Side-chain swaps in a nanobody against bacterial shikimate kinase

Target, bacterial shikimate kinase: MACGMVKEAFLAEDLATLRASLPPAPAPLAHPYLIVVSGLPGSGKSTFSRRLAQRVPVLLMESDALRKALFGTPTHSLAESTRLFRAIHALVEEHLQRGIPVLLDATNLQETHREPLYAIAERTRASLILVWVEAPEEVVRQRLEKRMRREDSTDLSDATWEVYLRMRATAERPHRPHFVVDTSRDITPVLEKIARLVRRMSGGR

Starting nanobody, numbered sequentially along the chain: QVQLQESGGGLVQAGGSLRLSCAASGSTLSDGLITWYRQAPGKQREWVATMFNLLFTAYASSVEGRFTLSRDNAKNTVYLQMNSLKPEDTAVYYCNLLRQRKDYWGQGTQVTVSS

Co-folded model of the target and the binder:
């Protein structure tokens, strides 16, 4: 009897909390886009996402930052992630319906976890752009080890090499057309290529 | 052209129930966000609940546990079931569809809850 009401009670409060933590939205577009950036921990996903956001107008939604805003000291449990992404998906849909272009930077590494985003893009008539960010295993290992040793404060990810290995075992690239970005190389050409595509899709040409 | 029509309002005693309907023409309701608002005399419009197409419904704390949104896609209609009504629920209730940067509004339906 009460279980459906308990689940729904959290959503309104979670949305309010996450809305308060978002940066200012860009101007609405007639044809908004949804950019979904995925990749394993240590792949350079956040750097890529932030650089792309400097080139095209987007509301940048970083799942690690939103997790910290909602939970304070994240546990990264399945229950925590389920609650977080329910709210993220609602925010994405809400903003796209208002014409606000969105970049979602998340580690949703399985196709079934990405499918709600595909459906949102279809229903809102947003152009969907998928980006898979990666780096060679030895580069990722070095990045994660360096992060752990320094306790360097600017990285909001808590991922370890053990977490990377666990996630890699079940990770799936998108089954739809997508870009692949190797962050061990100069990413400027691929950033420019994606930015040009995004501008064409939003311009109606 | 998108049009929304609310119905189901009326006078009811405290503790009673009403079911409001919002029927759409010119667009399917599943293509956008459906929100109910209400406005009591002399007060600002108040958010009541939003139904997300792929997610759960979010409710204002003042109505949570008493009001329920549901959808009948075959009739292109959303329902607001209002139970355990209180005099404070007295207002004009408005259905809103947000779709592709446009807000569509119904004309509203009056709900009056007598003590």

All structures and binding effects described here are computed by a model, and none is measured.

(1) The first design carries L55F in CDR2, where the binder's leucine makes no lasting contact with the target. Relative to the starting sequence, the swap is predicted to weaken binding. F55 finds no stable partner either, and the binder's Q100 loses its packing against target R125. The extra aromatic bulk seems to offer nothing here, although the contacts do not explain the decline. The starting sequence remains the reference.

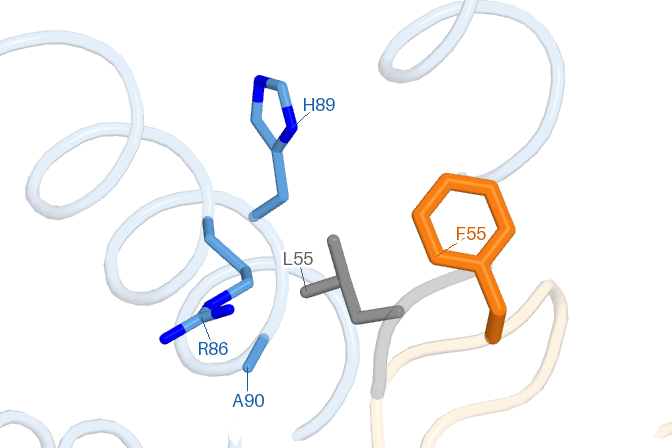
L55F near target R86, H89 and A90, with the old side chain in gray, the new one in orange and target residues in blue. Each close-up shows one of several predicted models, with close polar atoms joined by dashes; some don't hold up in repeat predictions, and the text doesn't count them.

(2) This design combines Y59E in CDR2 with R101Y in CDR3. The binder's Y59 only grazes target A12, whereas its R101 lies against target L29, A30, R98 and G99 and shares a backbone-to-backbone hydrogen bond with Q97. Carrying both swaps, the binder is severely impaired in predicted binding. The model cannot place it reliably, so no new contacts can be read. Exchanging the flexible, well-packed arginine for a rigid ring is a plausible cause, but the new charge at position 59 may also contribute. Neither swap is kept.

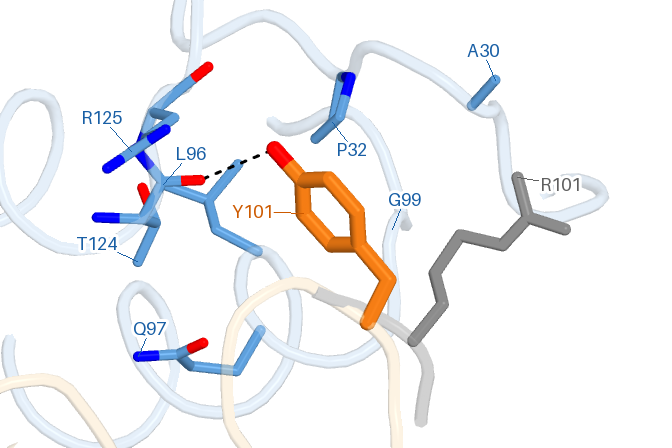
R101Y with target residues including A30, P32, Q97, G99 and R125.

(3) L54R in CDR2 is paired with R101L. In the reference, the binder's L54 rests on the nonpolar target residues P116 and I120, and its R101 covers the loop residues L29, A30 and G99 along with R98. With this pair, the binder is expected to bind the target far less avidly. Again no dependable pose emerges. Arginine at position 54 would bring charge to a hydrophobic patch, and leucine at 101 has neither the reach nor the polar tip of arginine. Either could account for the loss, and both are dropped.

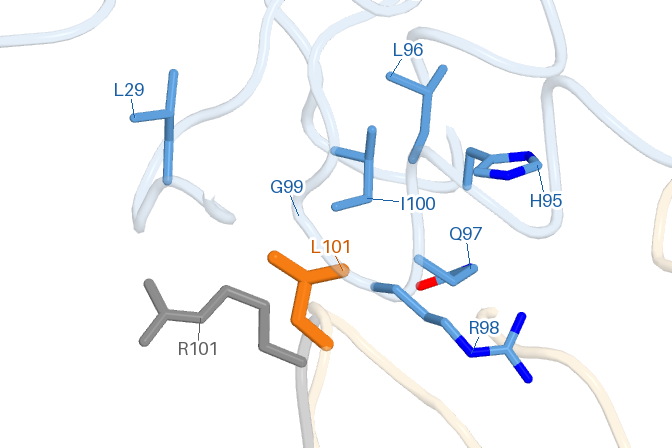
R101L overlaid on the reference pose, with target residues including L29, Q97, R98 and G99.

(4) The next swap is N53S in CDR2. The binder's asparagine hydrogen-bonds to target E93 through both backbone and side chain, and packs against E93 and R123. The swap improves predicted binding. S53 retains the hydrogen bonds to E93 and, in place of the packing, adds a backbone hydrogen bond to R123. Elsewhere, the binder's T57 gains a hydrogen bond to target E8, while its L33 slips off Q97. A small hydroxyl side chain probably satisfies the glutamate just as well while letting the loop settle more comfortably against the helices. This design becomes the reference.

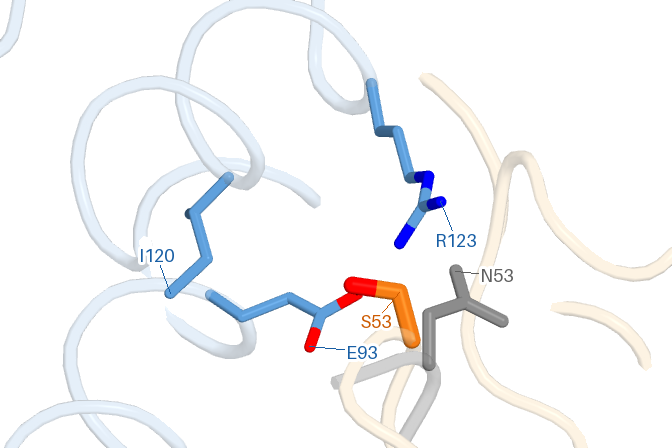
N53S with target E93, I120 and R123.

(5) This design carries T57S in CDR2 and R101N. The binder's T57 hydrogen-bonds to target E8, and its R101 still spans L29, A30, R98 and G99. The doubly swapped binder is strongly impaired in modelled binding relative to the reference. S57 only brushes target E8 and L11. N101 keeps the backbone bond to Q97 and the contact with R98, but no longer reaches L29, A30 or G99. The binder's L33 regains target Q97, and its Q100 loses R125. Asparagine appears too short to cover the loops, although the lost E8 bond may share the blame. The reference stands.

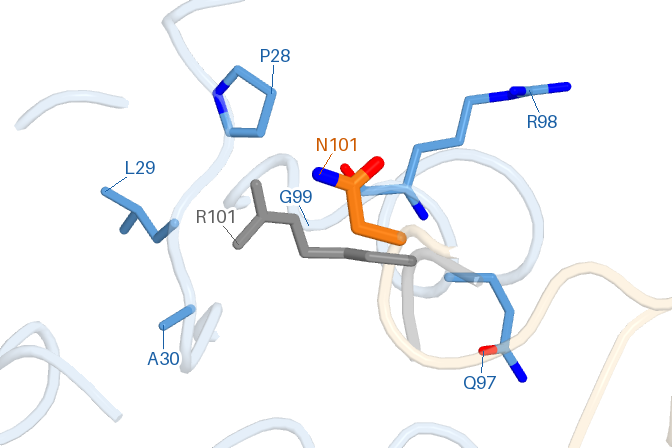
R101N with target P28, L29, A30, Q97, R98 and G99.

(6) D31L alters a CDR1 residue whose contact with the target is a backbone hydrogen bond to Q97. With this swap, the binder is predicted to bind about as well as before. L31 preserves the bond and adds packing against target R123. Because the bond comes from the main chain, it probably depends little on the side chain, and the added packing brings no evident benefit. D31 is retained.

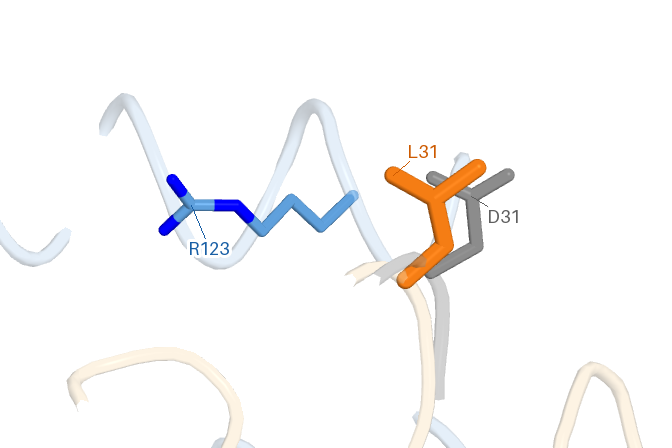
D31L beside target R123.

(7) R101I is tested alone, replacing the binder arginine that packs against target L29, A30, R98 and G99 and pairs with the Q97 backbone. The swap greatly weakens predicted binding, and the position of the binder becomes uncertain. With no second swap involved, the loss can be assigned to position 101. Isoleucine is short, branched near the backbone and wholly nonpolar, so it probably cannot lie along the target loops as arginine does. The reference keeps R101.

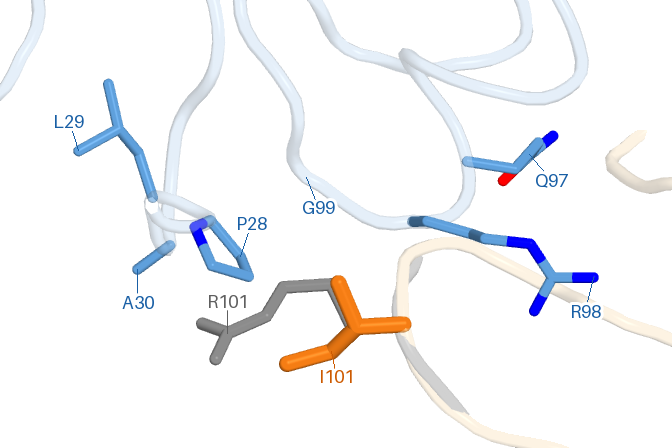
R101I overlaid on the reference pose, with target P28, L29, A30, Q97, R98 and G99.

(8) S30T adds a methyl group to a CDR1 serine that makes only glancing contact with target R123. Carrying it, the binder is essentially unchanged in computed binding. T30 is just as marginally engaged with R123, which suggests that the methyl group has no surface to fill at this edge of the interface. The swap is not carried forward.

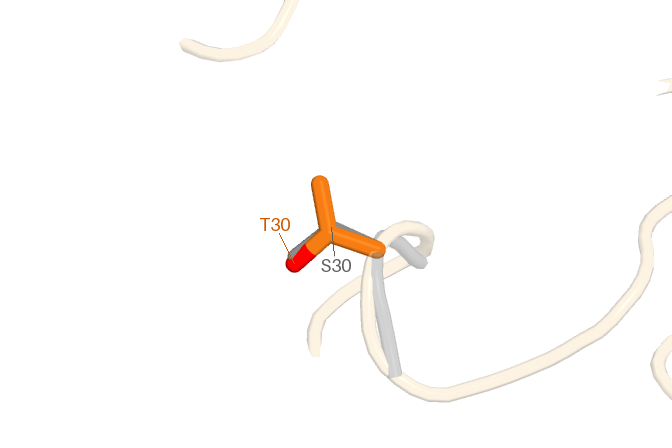
S30T, with no target residue near enough to be drawn.

(9) This design joins F52Y in CDR2 with R99I in CDR3. In the reference, the binder's F52 packs against target L15, A90 and E93, and its R99 sits close to the like-charged target R125. With these swaps, the binder is expected to bind the target more avidly. Y52 keeps the ring's contacts and also packs against and hydrogen-bonds to E94, while I99 just skims Q97. The binder's L33 recovers target Q97 and its F56 gains L11 and A90, but the bonds from binder S53 to R123 and from binder T57 to E8 disappear. The new hydroxyl bond and the relief of charge repulsion are both reasonable explanations, and this design cannot separate them. Both swaps enter the reference.

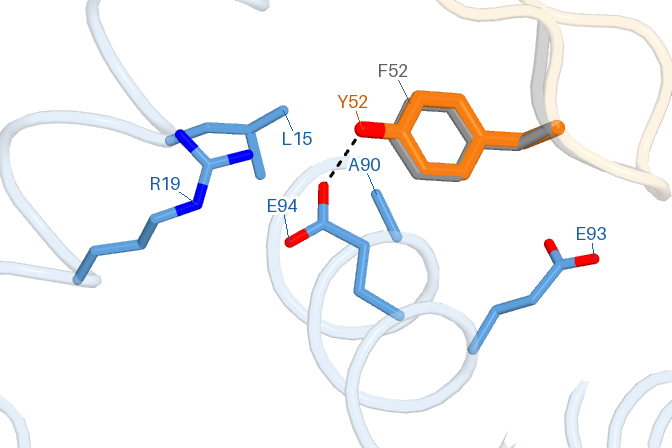
F52Y with target L15, R19, A90, E93 and E94.

(10) R101G removes the side chain at binder position 101. In the current reference, that arginine hydrogen-bonds to the backbone of target L29, packs against L29, R98 and G99, and keeps its main-chain bond with Q97. The swap weakens predicted binding. G101 preserves only the bond with Q97, and the binder's framework R71 now lies near the like-charged target R123. The main-chain bond is apparently not enough without a side chain to cover the loops. The decline is milder than with isoleucine, perhaps because glycine adds no ill-fitting bulk, although the two are judged against different references. R101 stays.

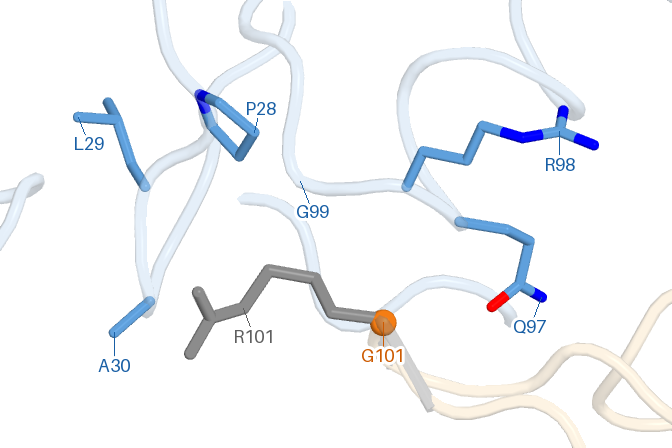
R101G with target P28, L29, A30, Q97, R98 and G99.

(11) L33M changes the CDR1 leucine that lies against target E93, E94 and Q97. The resulting binder is about level with the reference in modelled binding. M33 touches the same residues. The binder's S53 regains its backbone bond to target R123, but its R71 approaches that same arginine and its F56 loses L11 and A90. Methionine and leucine seem to cover the aliphatic parts of these polar side chains equally well. The reference is unchanged.

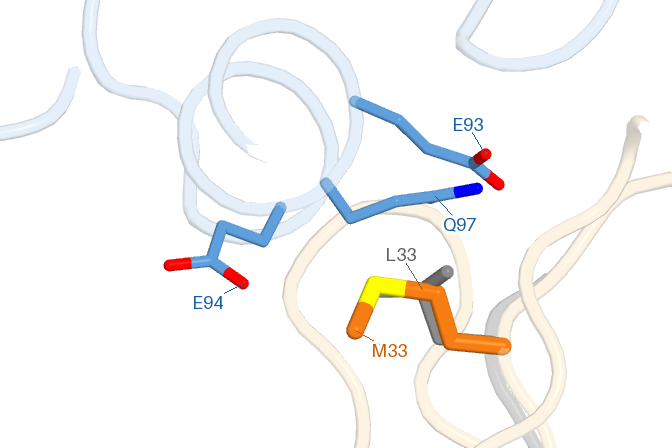
L33M with target E93, E94 and Q97.

(12) L33I in CDR1 is combined with F56L in CDR2. The binder's L33 contacts target E93, E94 and Q97, and its F56 contacts L11, R86 and A90. With the two swaps, the binder is predicted to bind the target more avidly. I33 keeps the same partners, and L56 holds L11 and R86 while giving up A90. The binder's L54 gains packing on target A119, although its R71 again sits near R123. The reshaped hydrophobic side chains may seat CDR2 more snugly, but the contacts change little and do not show which swap is responsible. This design becomes the reference.

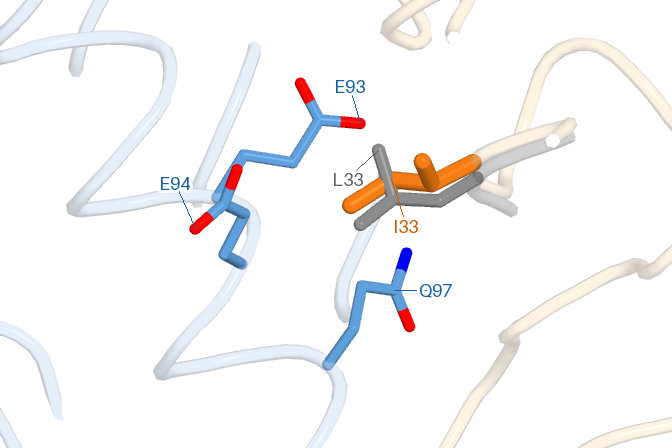
L33I with target E93, E94 and Q97.

(13) This design introduces the aromatic swaps D31Y and R101W. The binder's D31 and R101 both bond to target Q97 through their backbones, and R101 also packs against L29, A30, R98 and G99. Together the swaps sharply weaken predicted binding. Both backbone bonds survive, Y31 reaches target R125, and W101 trades L29 for P32. Elsewhere, the binder's E64 presses against the like-charged target E8, its S30 loses a backbone bond to R123, its L54 leaves A119, and its R71 moves away from R123. The bulky rings may tilt the binder, so that local packing comes at the expense of the wider fit. Neither swap is tested alone, and neither is kept.

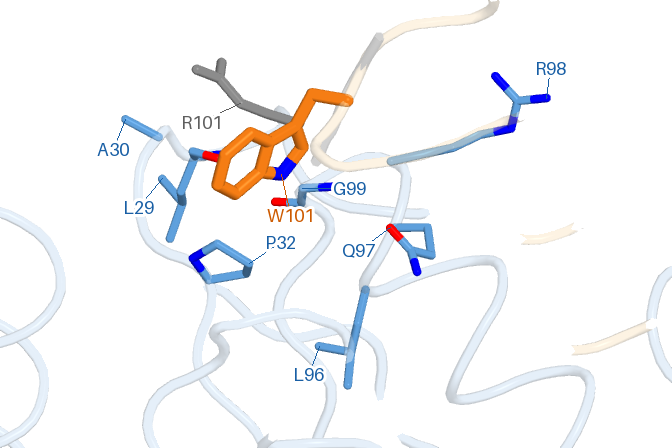
R101W with target residues including L29, A30, P32, Q97, R98 and G99.

(14) D103L replaces a CDR3 aspartate that forms a salt bridge with target R98. Carrying this swap, the binder is heavily impaired in computed binding. It adopts a different pose, in which L103 makes only slight contact with target A20. Leucine cannot pair with the arginine's charge, and the shift suggests that the salt bridge helps fix the orientation of the whole binder. D103 is retained.

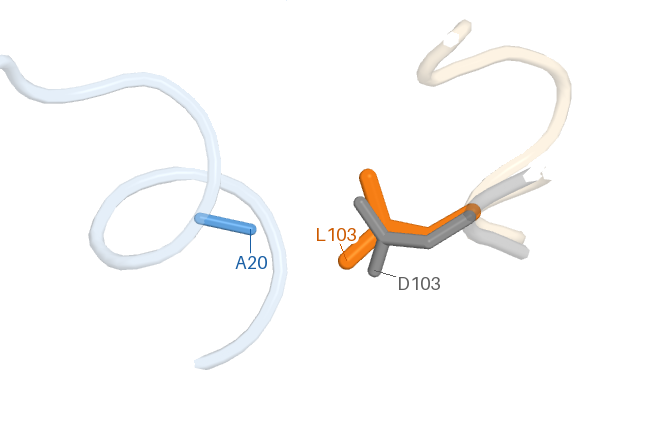
D103L near target A20, with the reference binder overlaid on the variant's pose.

(15) L98Y and R101G are made together in CDR3. The binder's L98 packs against target Q97 and R98, next to the patch of L29, A30, R98 and G99 covered by its R101. With both swaps, the binder is expected to bind far less avidly, and the model settles on no trustworthy pose. R101G alone causes a smaller predicted loss in design 10, so the larger ring at binder position 98 may add a poor fit of its own, though the reference has changed in between. Both swaps are discarded.

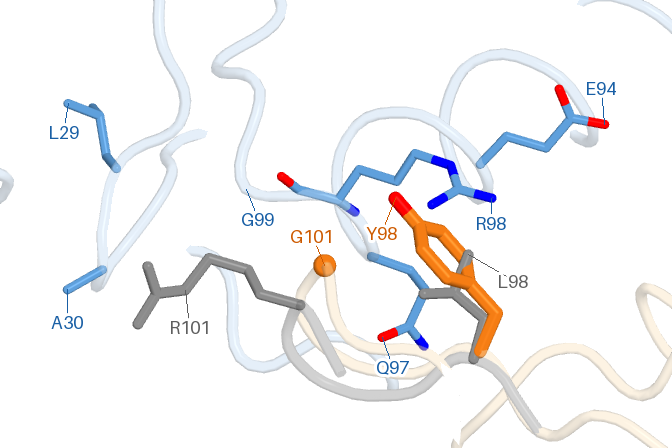
R101G and L98Y overlaid on the reference pose, with target L29, A30, E94, Q97, R98 and G99.

(16) I33L and Y52F return two binder positions to their starting residues. I33 packs against target E93, E94 and Q97, while Y52 packs against L15, A90, E93 and E94 and hydrogen-bonds to E94. The pair weakens predicted binding. L33 loses Q97, F52 loses all contact with E94, and the binder's L54 no longer touches target A119. The result is consistent with a useful role for the tyrosine hydroxyl, the isoleucine's shape or both, but it isolates neither. The reference keeps I33 and Y52.

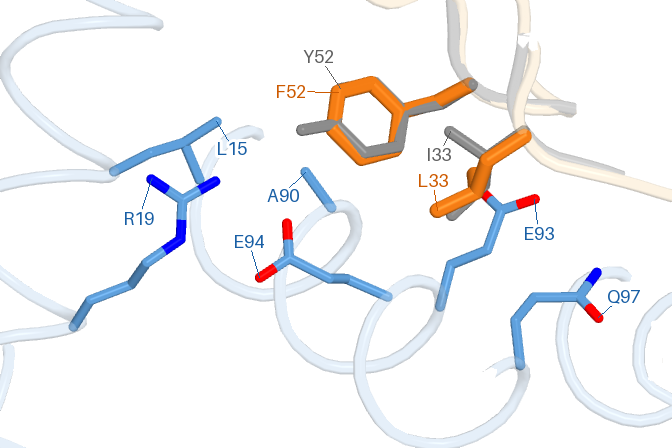
Y52F and I33L with target L15, R19, A90, E93, E94 and Q97.

The best design overall is design 12, which carries L33I, F52Y, N53S, F56L and R99I. Its predicted binding is far stronger than that of the starting nanobody, and its interface is modelled with confidence.

Final sequence: QVQLQESGGGLVQAGGSLRLSCAASGSTLSDGIITWYRQAPGKQREWVATMYSLLLTAYASSVEGRFTLSRDNAKNTVYLQMNSLKPEDTAVYYCNLLIQRKDYWGQGTQVTVSS

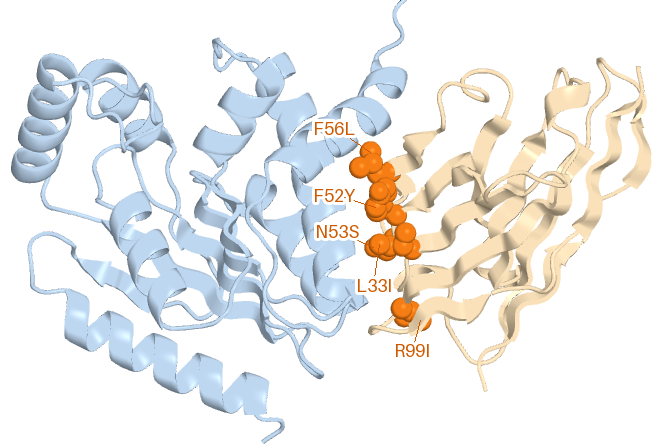
The final complex, with the target in pale blue, the binder in pale orange and the side chains that differ from the start as orange spheres.

The predictions favor a binder that grips the target helix bearing E93, E94, Q97 and R98, together with the loops beside it. In CDR3, they favor a long, flexible arginine at 101 to cover target L29, A30 and G99, an aspartate at 103 to pair with target R98, and leucine at 98 against target Q97 and R98. Target Q97 is also held by backbone hydrogen bonds from binder positions 31, 100 and 101.

In CDR1 and CDR2, the favored arrangement has a small hydroxyl side chain at 53 for target E93, a tyrosine at 52 whose hydroxyl reaches target E94, and a medium-sized hydrophobic residue at 33. Leucines at 54 and 56 cover target P116 and A119, and L11 and R86, respectively. An uncharged residue at 99 avoids repulsion from target R125. Of the five retained swaps, only N53S is supported in isolation.

Binder positions 30 and 31 tolerate the single swaps tried there, with no predicted gain. The predictions argue against phenylalanine at 55, against losing the acid at 103, and most consistently against replacing R101, since every design that does so fares worse than its reference.